# A minibinder at the surface of a cupin domain

The target was a cupin type-2 domain-containing protein from the FCB group: MMHLVPAAAARAAVASRADRPATSIVHESPDARLVVFRLAPGQEVPPHRNASTVMLTVLEGAGVLSGADGDERACVTGDVVVYAPNETHAMRAIDEELLLLATITPRPGEVR

The starting design was a 73-residue minibinder: MYYVNIFLNGKKLEISPEPFGPAGTPEEVLKEVKEAVKSKEKKPELYIAEFEKKEDAEEFLKKVEKEVEKLKR

The predicted pose of the binder on its target:
């Protein structure tokens, strides 16, 4: 069954927070979880990993998306970074707000 | 859903209705945190466990908090 997550709904899913990156789950099934992240300038999600594949799409703004071994990539609206299972990743907003869509497959906790 | 977000080096733990990233099972996360606390190698800073019940998340947080407090650097 097709499920639509409108772009406007993803952008409105979270308001900016001063104390931490804001997040919201906007889609959930055994096969995938979609999470919107909104990072104010200077905010970060520190290095972490998961057994699922994670794809990060920049919906708005720009920032730095990091991988294993400390590799850092400047990314802008429209870019997609794909992380393999268990690959460490991190996200950082610098001078602009960074709005990201995380596509996580399968859903966290599901094992393939 | 309730998430226990664990910031290892910062020794900060919280329960949130929102995840900081992809969550793992409580058992896997506890194992990883225990290993990370003992390791001298660089390890991920952030660990996330997911729960359906807040009480289970609270119990897990206390258990992990004791493990994180063993981190001495």
């Amino acid at each position: 069954m097709m499920h639509l997550v409108p772009a406007a709904a993803a952008r409105a899913a979270v308001a900016s927070r001063a104390d931490r990156p804001a997040t919201s789950i906007v889609h959930e099934s055994p096969d995938a979880r979609l999470v919107v992240f909104r990072l104010a300038p200077g905010q970060e999600v520190p290095p972490h990993r998961n057994a699922s594949t994670v794809m990060l799409t920049v919906l708005e703004g720009a920032g730095v998306l990091s991988g294993a071994d400390g590799d850092e990539r400047a990314c802008v609206t429209g870019d997609v970074v794909v992380y393999a299972p268990n690959e460490t990743h991190a996200m950082r907003a610098i001078d602009e707000e960074l709005l990201l869509l995380a596509t996580i497959t399968p859903r966290p906790g599901e094992v393939r | 859903m309730y998430y226990v977000n664990i910031f290892l080096n910062g020794k900060k733990l919280e329960i949130s209705p929102e995840p900081f990233g992809p969550a793992g099972t409580p058992e896997e996360v506890l194992k990883e945190v225990k290993e990370a606390v003992k390791s001298k190698e660089k390890k991920p800073e952030l660990y996330i466990a997911e729960f359906e019940k807040k009480e289970d998340a609270e119990e897990f947080l206390k258990k992990v908090e004791k493990e994180v407090e063993k981190l001495k650097r």

The site combined a basic edge at target Arg17 and Arg20, a strand surface around target Thr23 and Phe37, and a loop running from target Pro46 to Asn50, near target His89. Binder residues 18 to 23 formed a central loop lying across this surface. Binder Glu45 and Leu46 paired backbone to backbone with target Pro47, while binder Glu50 reached target Arg33.

The structures and binding effects described here all came from computational prediction, and none was measured. Each step made one or more substitutions in the working design, meaning the best design up to that point. Residues belong to the binder unless identified as the target's.

## The central loop and its flanking strands

The first step combined Ala23Arg, Glu32His and Glu50Asp. The Ala23 backbone had hydrogen-bonded to target Asn50, Glu32 had grazed target Arg49, and Glu50 had formed a salt bridge with target Arg33. Predicted target engagement was reduced, and the starting design stayed. No reliable pose emerged to show which substitution was responsible.

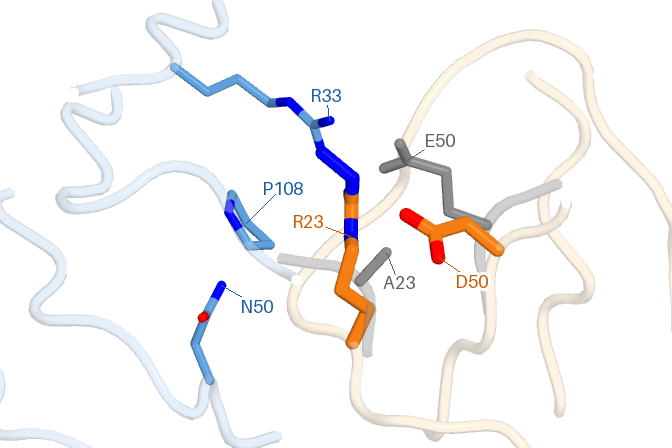
Ala23Arg and Glu50Asp are shown with old side chains in gray, new ones in orange, and target Arg33, Asn50 and Pro108 in blue. Only one of the repeated predictions is pictured each time, with dashes for its possible hydrogen bonds; some don't hold up in repeat predictions, and the text doesn't count them.

Next, Glu18Gln neutralized a loop residue that had been salt-bridged to target Arg17. In the model, this seemed to leave complex formation about as favorable as before, and it was not kept. The charge may have been dispensable, although the pose was too uncertain to interpret.

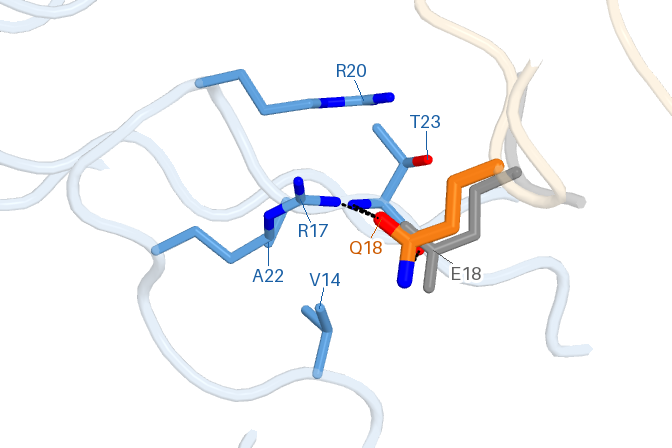
Glu18Gln is shown with target Arg17, Arg20 and Thr23.

Glu18Gln then returned alongside Phe7Tyr and Phe20Met. Besides the Glu18 salt bridge, the old contacts were Phe7 against target Pro46 and Phe20 against target Arg20, Pro21 and Val45. This variant was predicted to bind more strongly and became the working design. Tyr7 and Met20 kept their predecessors' partners. Gln18 lay against target Thr23, hydrogen-bonded to its backbone, and used its own backbone to bond with target Arg20. Pro22 also gained contact with target Pro108, and Ile48 with target His48. A flexible methionine may have helped the loop settle, but no single substitution could be credited.

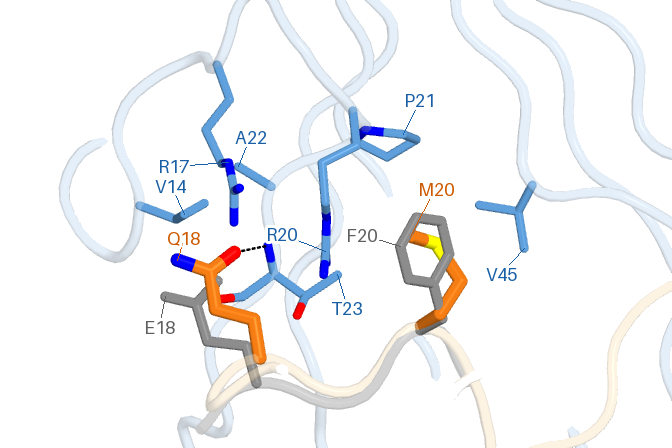
Phe20Met and Glu18Gln are shown with target Arg17, Arg20, Pro21, Thr23 and Val45.

Pro22Ser replaced a ring that had rested on target Asn50, Ile104 and Pro108. Computed engagement fell relative to the working design, so proline stayed. Serine still touched target Asn50 and hydrogen-bonded to target His89, but the nonpolar contacts disappeared and Gln18 let go of target Thr23. New hydrogen bonds to target Arg17 and Arg20 apparently did not make up for the packing, and perhaps the stiffness, of proline.

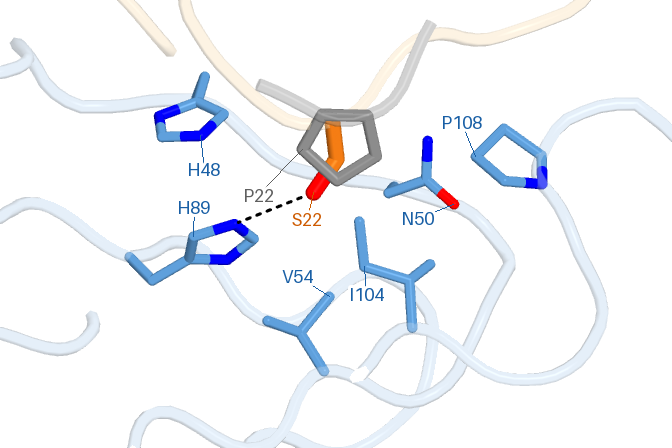
Pro22Ser is shown with target Asn50, His89, Ile104 and Pro108.

The following step brought together Tyr7Phe, Gln18Ala and Glu50Arg. Tyr7 had leaned on target Pro46, Gln18 had bonded to target Arg20 and Thr23, and Glu50 had paired with target Arg33. The model strongly disfavored this complex, and the set was dropped. There was no dependable pose, but alanine cannot make a side-chain hydrogen bond, and arginine would plausibly repel target Arg33.

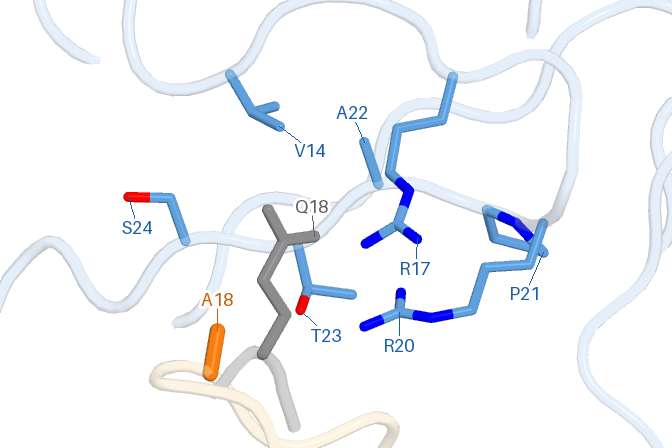
Gln18Ala is shown with target Arg17, Arg20 and Thr23.

Glu50Asp, on its own, shortened the third-strand acid that reached target Arg33. Binding was predicted to be weaker, and glutamate was retained. Aspartate only brushed the arginine, and packing was lost between Gln18 and target Thr23 and between Ile48 and target His48. Since the charge was unchanged, the salt bridge probably depended on glutamate's extra methylene.

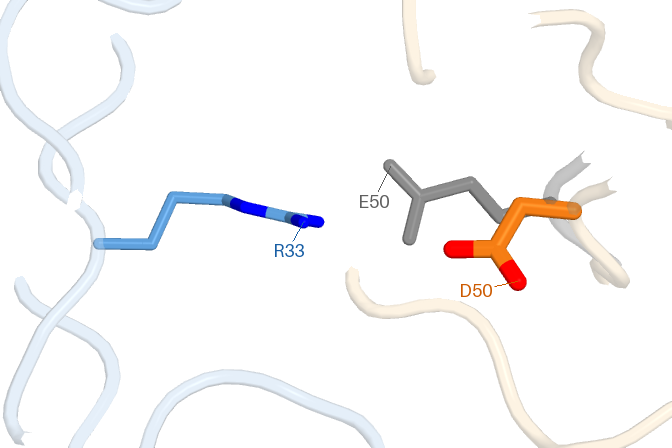
Glu50Asp is shown with target Arg33.

Glu14Lys, Pro19Ala and Ala23Leu came next. Glu14 had been salt-bridged to target Arg20, Pro19 had touched target Ile25 and bonded through its backbone to target Thr23, and the Ala23 backbone had bonded to target Asn50. Predicted engagement dropped sharply, and none was kept. With no trustworthy pose, charge repulsion, a looser loop and crowding by leucine all remained possible causes.

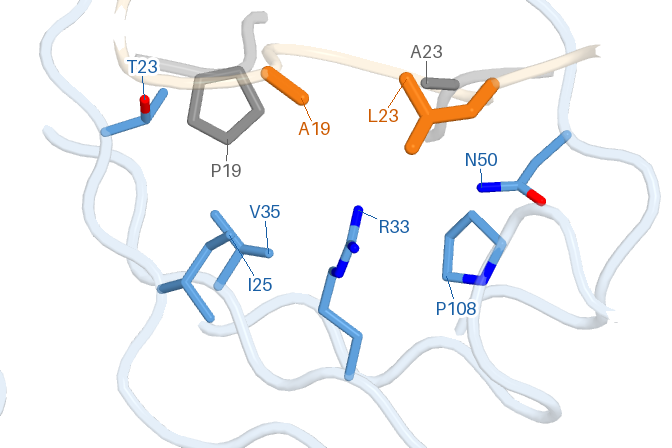
Ala23Leu and Pro19Ala are shown with target Thr23, Ile25, Asn50 and Pro108.

Gly21Gln, Ala23Glu and Gly24Ser enlarged the loop's smallest residues. Gly21 had skimmed target Phe37 and His48, while Ala23 had bonded to target Asn50 and Gly24 had just reached it. Together they seemed to disfavor the modelled complex, leaving the working design unchanged. The variant could not be placed with confidence, so contacts offered no explanation.

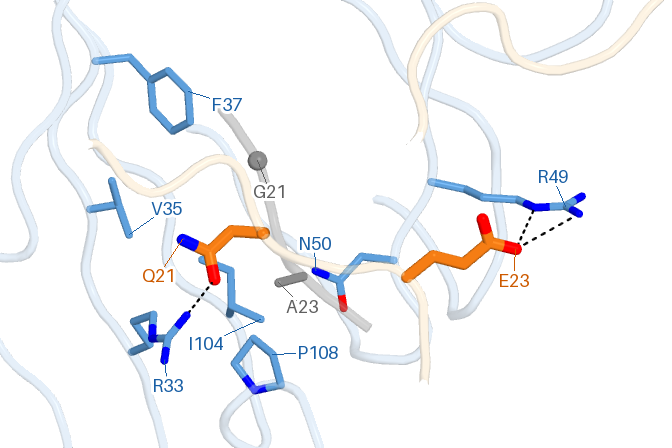
Gly21Gln and Ala23Glu are shown with target Phe37, Arg49, Asn50 and Ile104.

Tyr7Trp and Gln18Leu changed the ring on target Pro46 and the residue bonded to target Arg20 and Thr23. The pair was predicted to bind much less strongly and was discarded. No clear pose was obtained, though leucine lacks glutamine's hydrogen-bonding amide and tryptophan may have been too bulky.

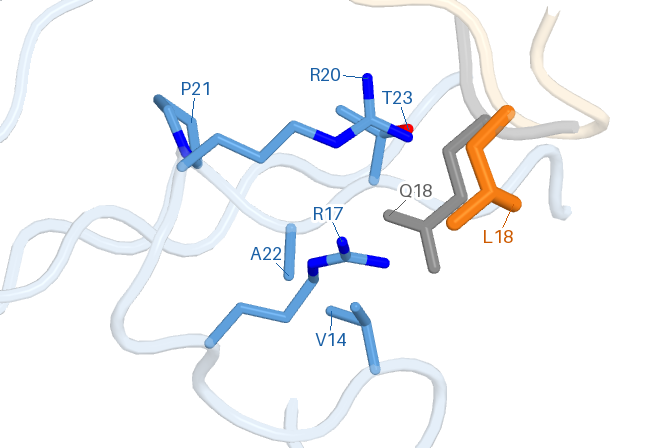
Gln18Leu is shown with target Val14, Arg17, Arg20 and Thr23.

Tyr7Val and Gln18Ser put smaller side chains at those same contacts. Computed engagement was reduced, so Tyr7 and Gln18 remained. The pose was again uncertain. Shorter side chains may have fallen short of their partners, but the effects of the two positions could not be separated.

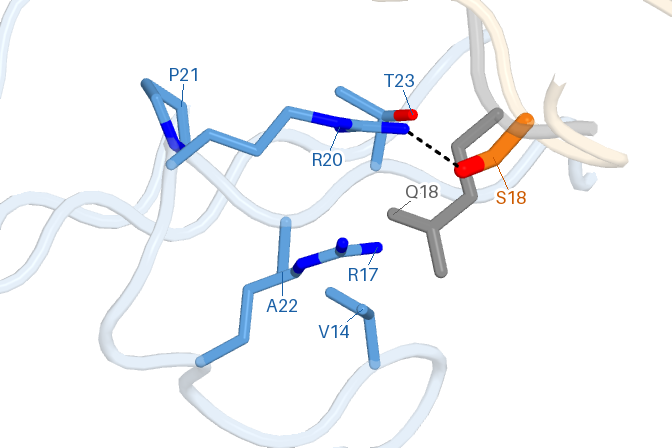
Gln18Ser is shown with target Arg17, Arg20 and Thr23.

## The loop before the third strand and the basic edge

Lys42Tyr altered a loop residue that had no persistent contact with the target. The prediction disfavored complex formation relative to the working design, and lysine stayed. Tyrosine found no lasting partner either, although Pro44 gained packing against target His48. These contacts did not account for the decline.

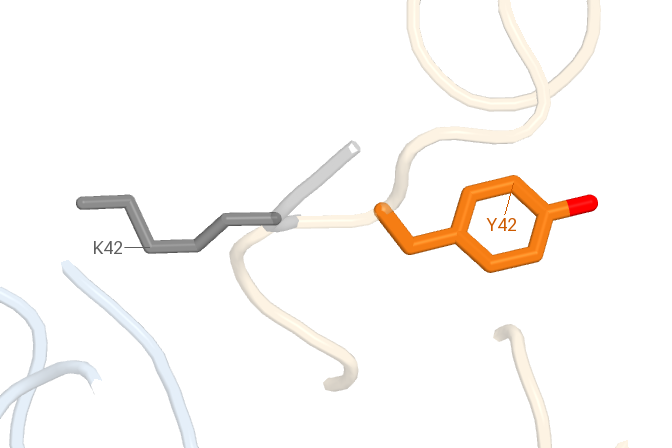
Lys42Tyr is shown with the old binder laid onto the new pose and no target residue near enough to draw.

Ser16Asp and Pro44Asn acted on separate parts of the interface. Ser16, on the second strand, had hydrogen-bonded to target Arg20, and Pro44 had rested against target Arg49. The variant was expected to bind more strongly, and both substitutions entered the working design. Asp16 formed salt bridges with target Arg17 and Arg20, while Glu14 lost its bridge to the latter and Gln18 gained a hydrogen bond to the former. Asn44 lay against target His48 and Arg49 and hydrogen-bonded to target Thr88. An acid suits a pair of arginines, and an amide offers bonds that proline's ring cannot, so either or both could have contributed.

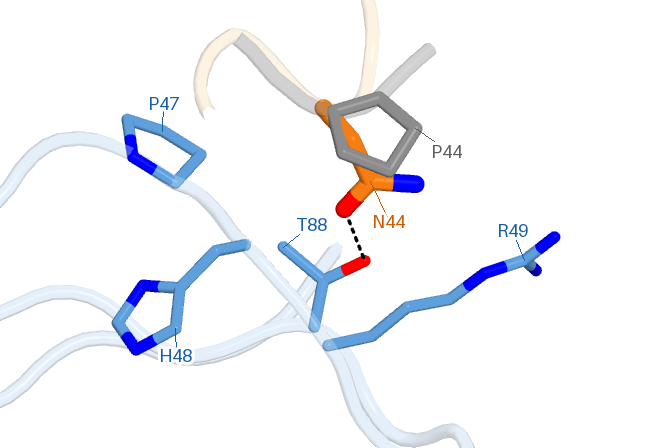
Pro44Asn is shown with target Pro47, His48, Arg49 and Thr88.

## The target's histidines and the surrounding contacts

Gly21Glu added an acidic side chain where glycine had made only glancing contact with target Phe37 and His48. Predicted engagement improved greatly, and this became the working design. Glu21 hydrogen-bonded to target His48, Asn50 and His89 and lay against both histidines. Elsewhere, Pro19 gained contact with target Ser24, Ala23 met target Arg49, and Glu32 formed a salt bridge with that arginine. Met20 gave up target Pro21 and Val45, and Pro22 left target Asn50. The carboxylate probably satisfied a polar pocket that glycine had left vacant, outweighing the lost packing.

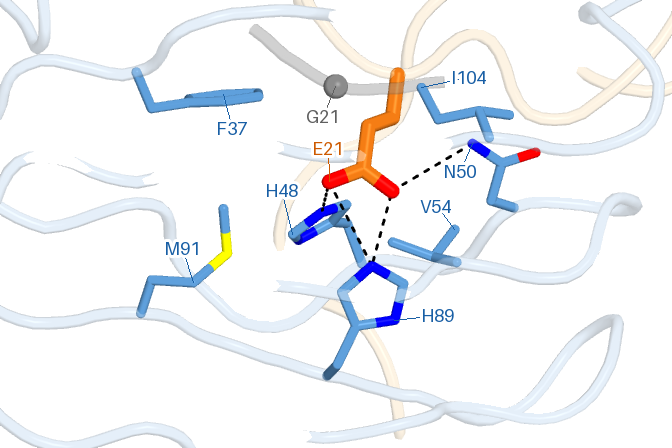
Gly21Glu is shown with target Phe37, His48, Asn50 and His89.

Asp16Thr and Glu50Asp changed the acid paired with target Arg17 and Arg20 and the one paired with target Arg33. Modelled complex formation was far less favorable, and neither was adopted. Thr16 scarcely reached target Arg20, Asp50 had no stable partner, and the backbones of Gln18 and Pro19 lost their bonds to target Arg20. Glu14 regained its salt bridge, but this apparently could not compensate for those lost.

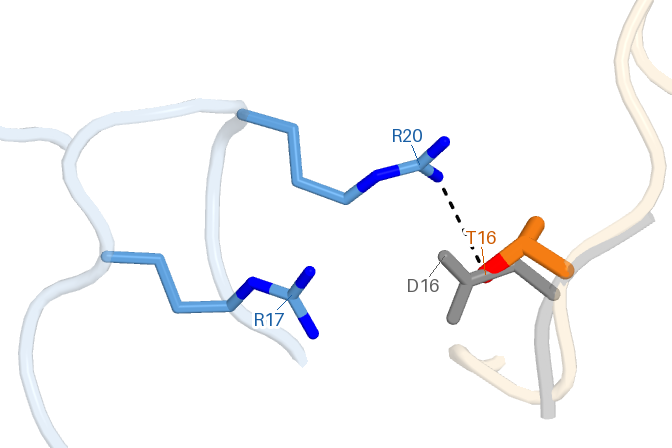
Asp16Thr is shown with target Arg17 and Arg20.

Pro19Leu and Glu21Leu followed. Pro19 had lain along target Thr23, Ser24 and Ile25, with backbone bonds to target Arg20 and Thr23, and Glu21 had engaged target His48, Asn50 and His89. Predicted binding was much weaker, so the working design stood. No pose was secure, but leucine could not have reproduced glutamate's hydrogen bonds, and removing proline may also have loosened the loop.

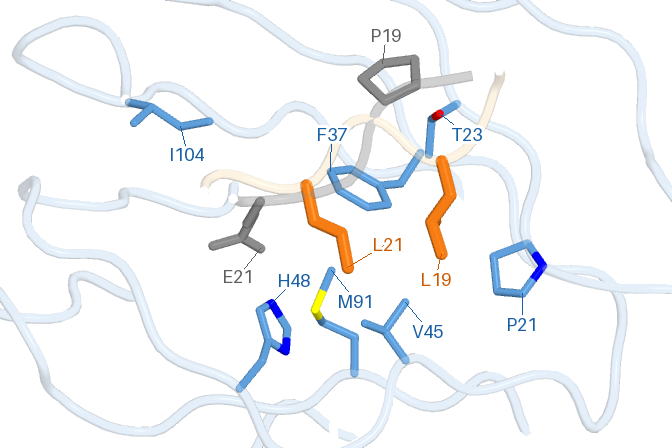
Glu21Leu and Pro19Leu are shown with target Thr23, Phe37, His48 and Met91.

## Along the third strand

Asn44His was combined with Glu50Lys. Asn44 had touched target His48 and bonded to target Thr88, while Glu50 had held the salt bridge to target Arg33. Computed engagement was greatly reduced, and the pair was set aside. His44 kept the hydrogen bond and packed along target Pro47 to Arg49, whereas Lys50 brought a positive charge close to target Arg33. Asp16 and Pro19 also lost contacts. Replacing attraction with repulsion seemed the likelier cause, although histidine was never tested alone.

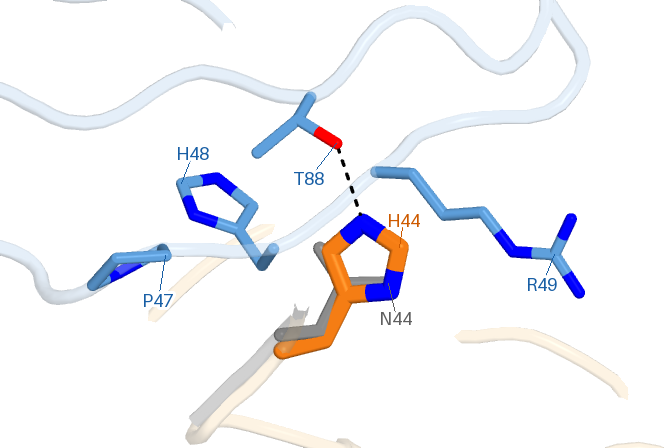
Asn44His is shown with target Pro47, His48, Arg49 and Thr88.

Met20Arg and Leu46Glu put charges at two nonpolar positions. Met20 had rested on target Arg20, and Leu46 on target Pro46 and His48 while pairing with the backbone of target Pro47. The prediction strongly disfavored the complex, and neither substitution was carried forward. Glu46 kept the backbone pairing and target Pro46 but lost target His48. The binder's new arginine only grazed target Arg33, Phe37 and Val45, and the loop's backbone bonds to target Arg20 disappeared. Lost packing and a positive charge on an arginine-rich surface were both plausible costs.

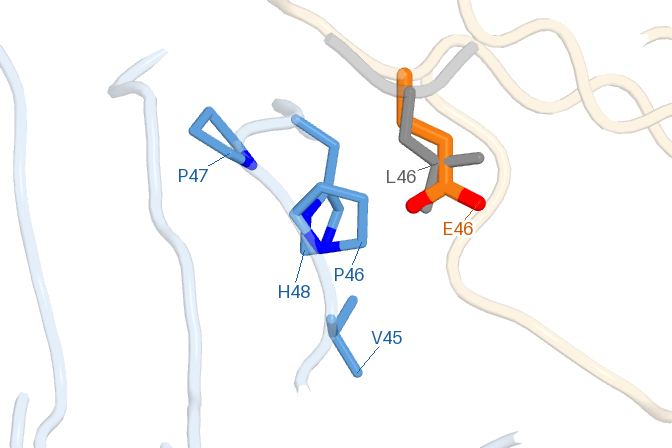
Leu46Glu is shown with target Val45, Pro46, Pro47 and His48.

## The interface as a whole

The best design was the one reached with Gly21Glu: MYYVNIYLNGKKLEIDPQPMEPAGTPEEVLKEVKEAVKSKEKKNELYIAEFEKKEDAEEFLKKVEKEVEKLKR

It carried Phe7Tyr, Ser16Asp, Glu18Gln, Phe20Met, Gly21Glu and Pro44Asn. Its interface was modelled with confidence, and its predicted binding was far better than that of the starting design.

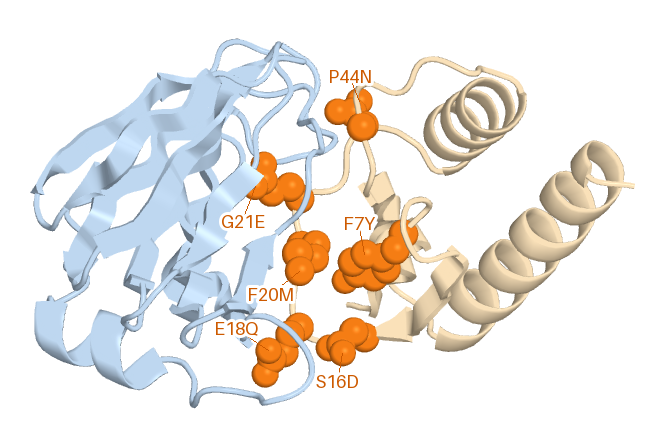
The final complex is shown with the target in pale blue, the binder in pale orange, and side chains that differ from the start as orange spheres.

The predictions favored acids placed to reach particular partners. The clearest case was Glu21, among target His48, Asn50 and His89. Position 50 appeared to need glutamate's length to meet target Arg33. Asp16 at target Arg17 and Arg20 was favored together with Asn44 at target Thr88, though their separate contributions remained unknown.

Around these, the favored design kept close packing and backbone hydrogen bonds. Proline was preferred to serine at position 22, against target Pro108. Support for the rest came from combined substitutions: Gln18 and Pro19 along target Thr23, Met20 on target Arg20, a small Ala23 beside target Arg49, and Tyr7 and Leu46 on target Pro46, next to the backbone pairing with target Pro47. The predictions argued against shortening Glu50 and, less directly, against putting positive charges near the target's arginines, removing the hydrogen-bonding groups at positions 18 and 21, or introducing charges at positions 20 and 46.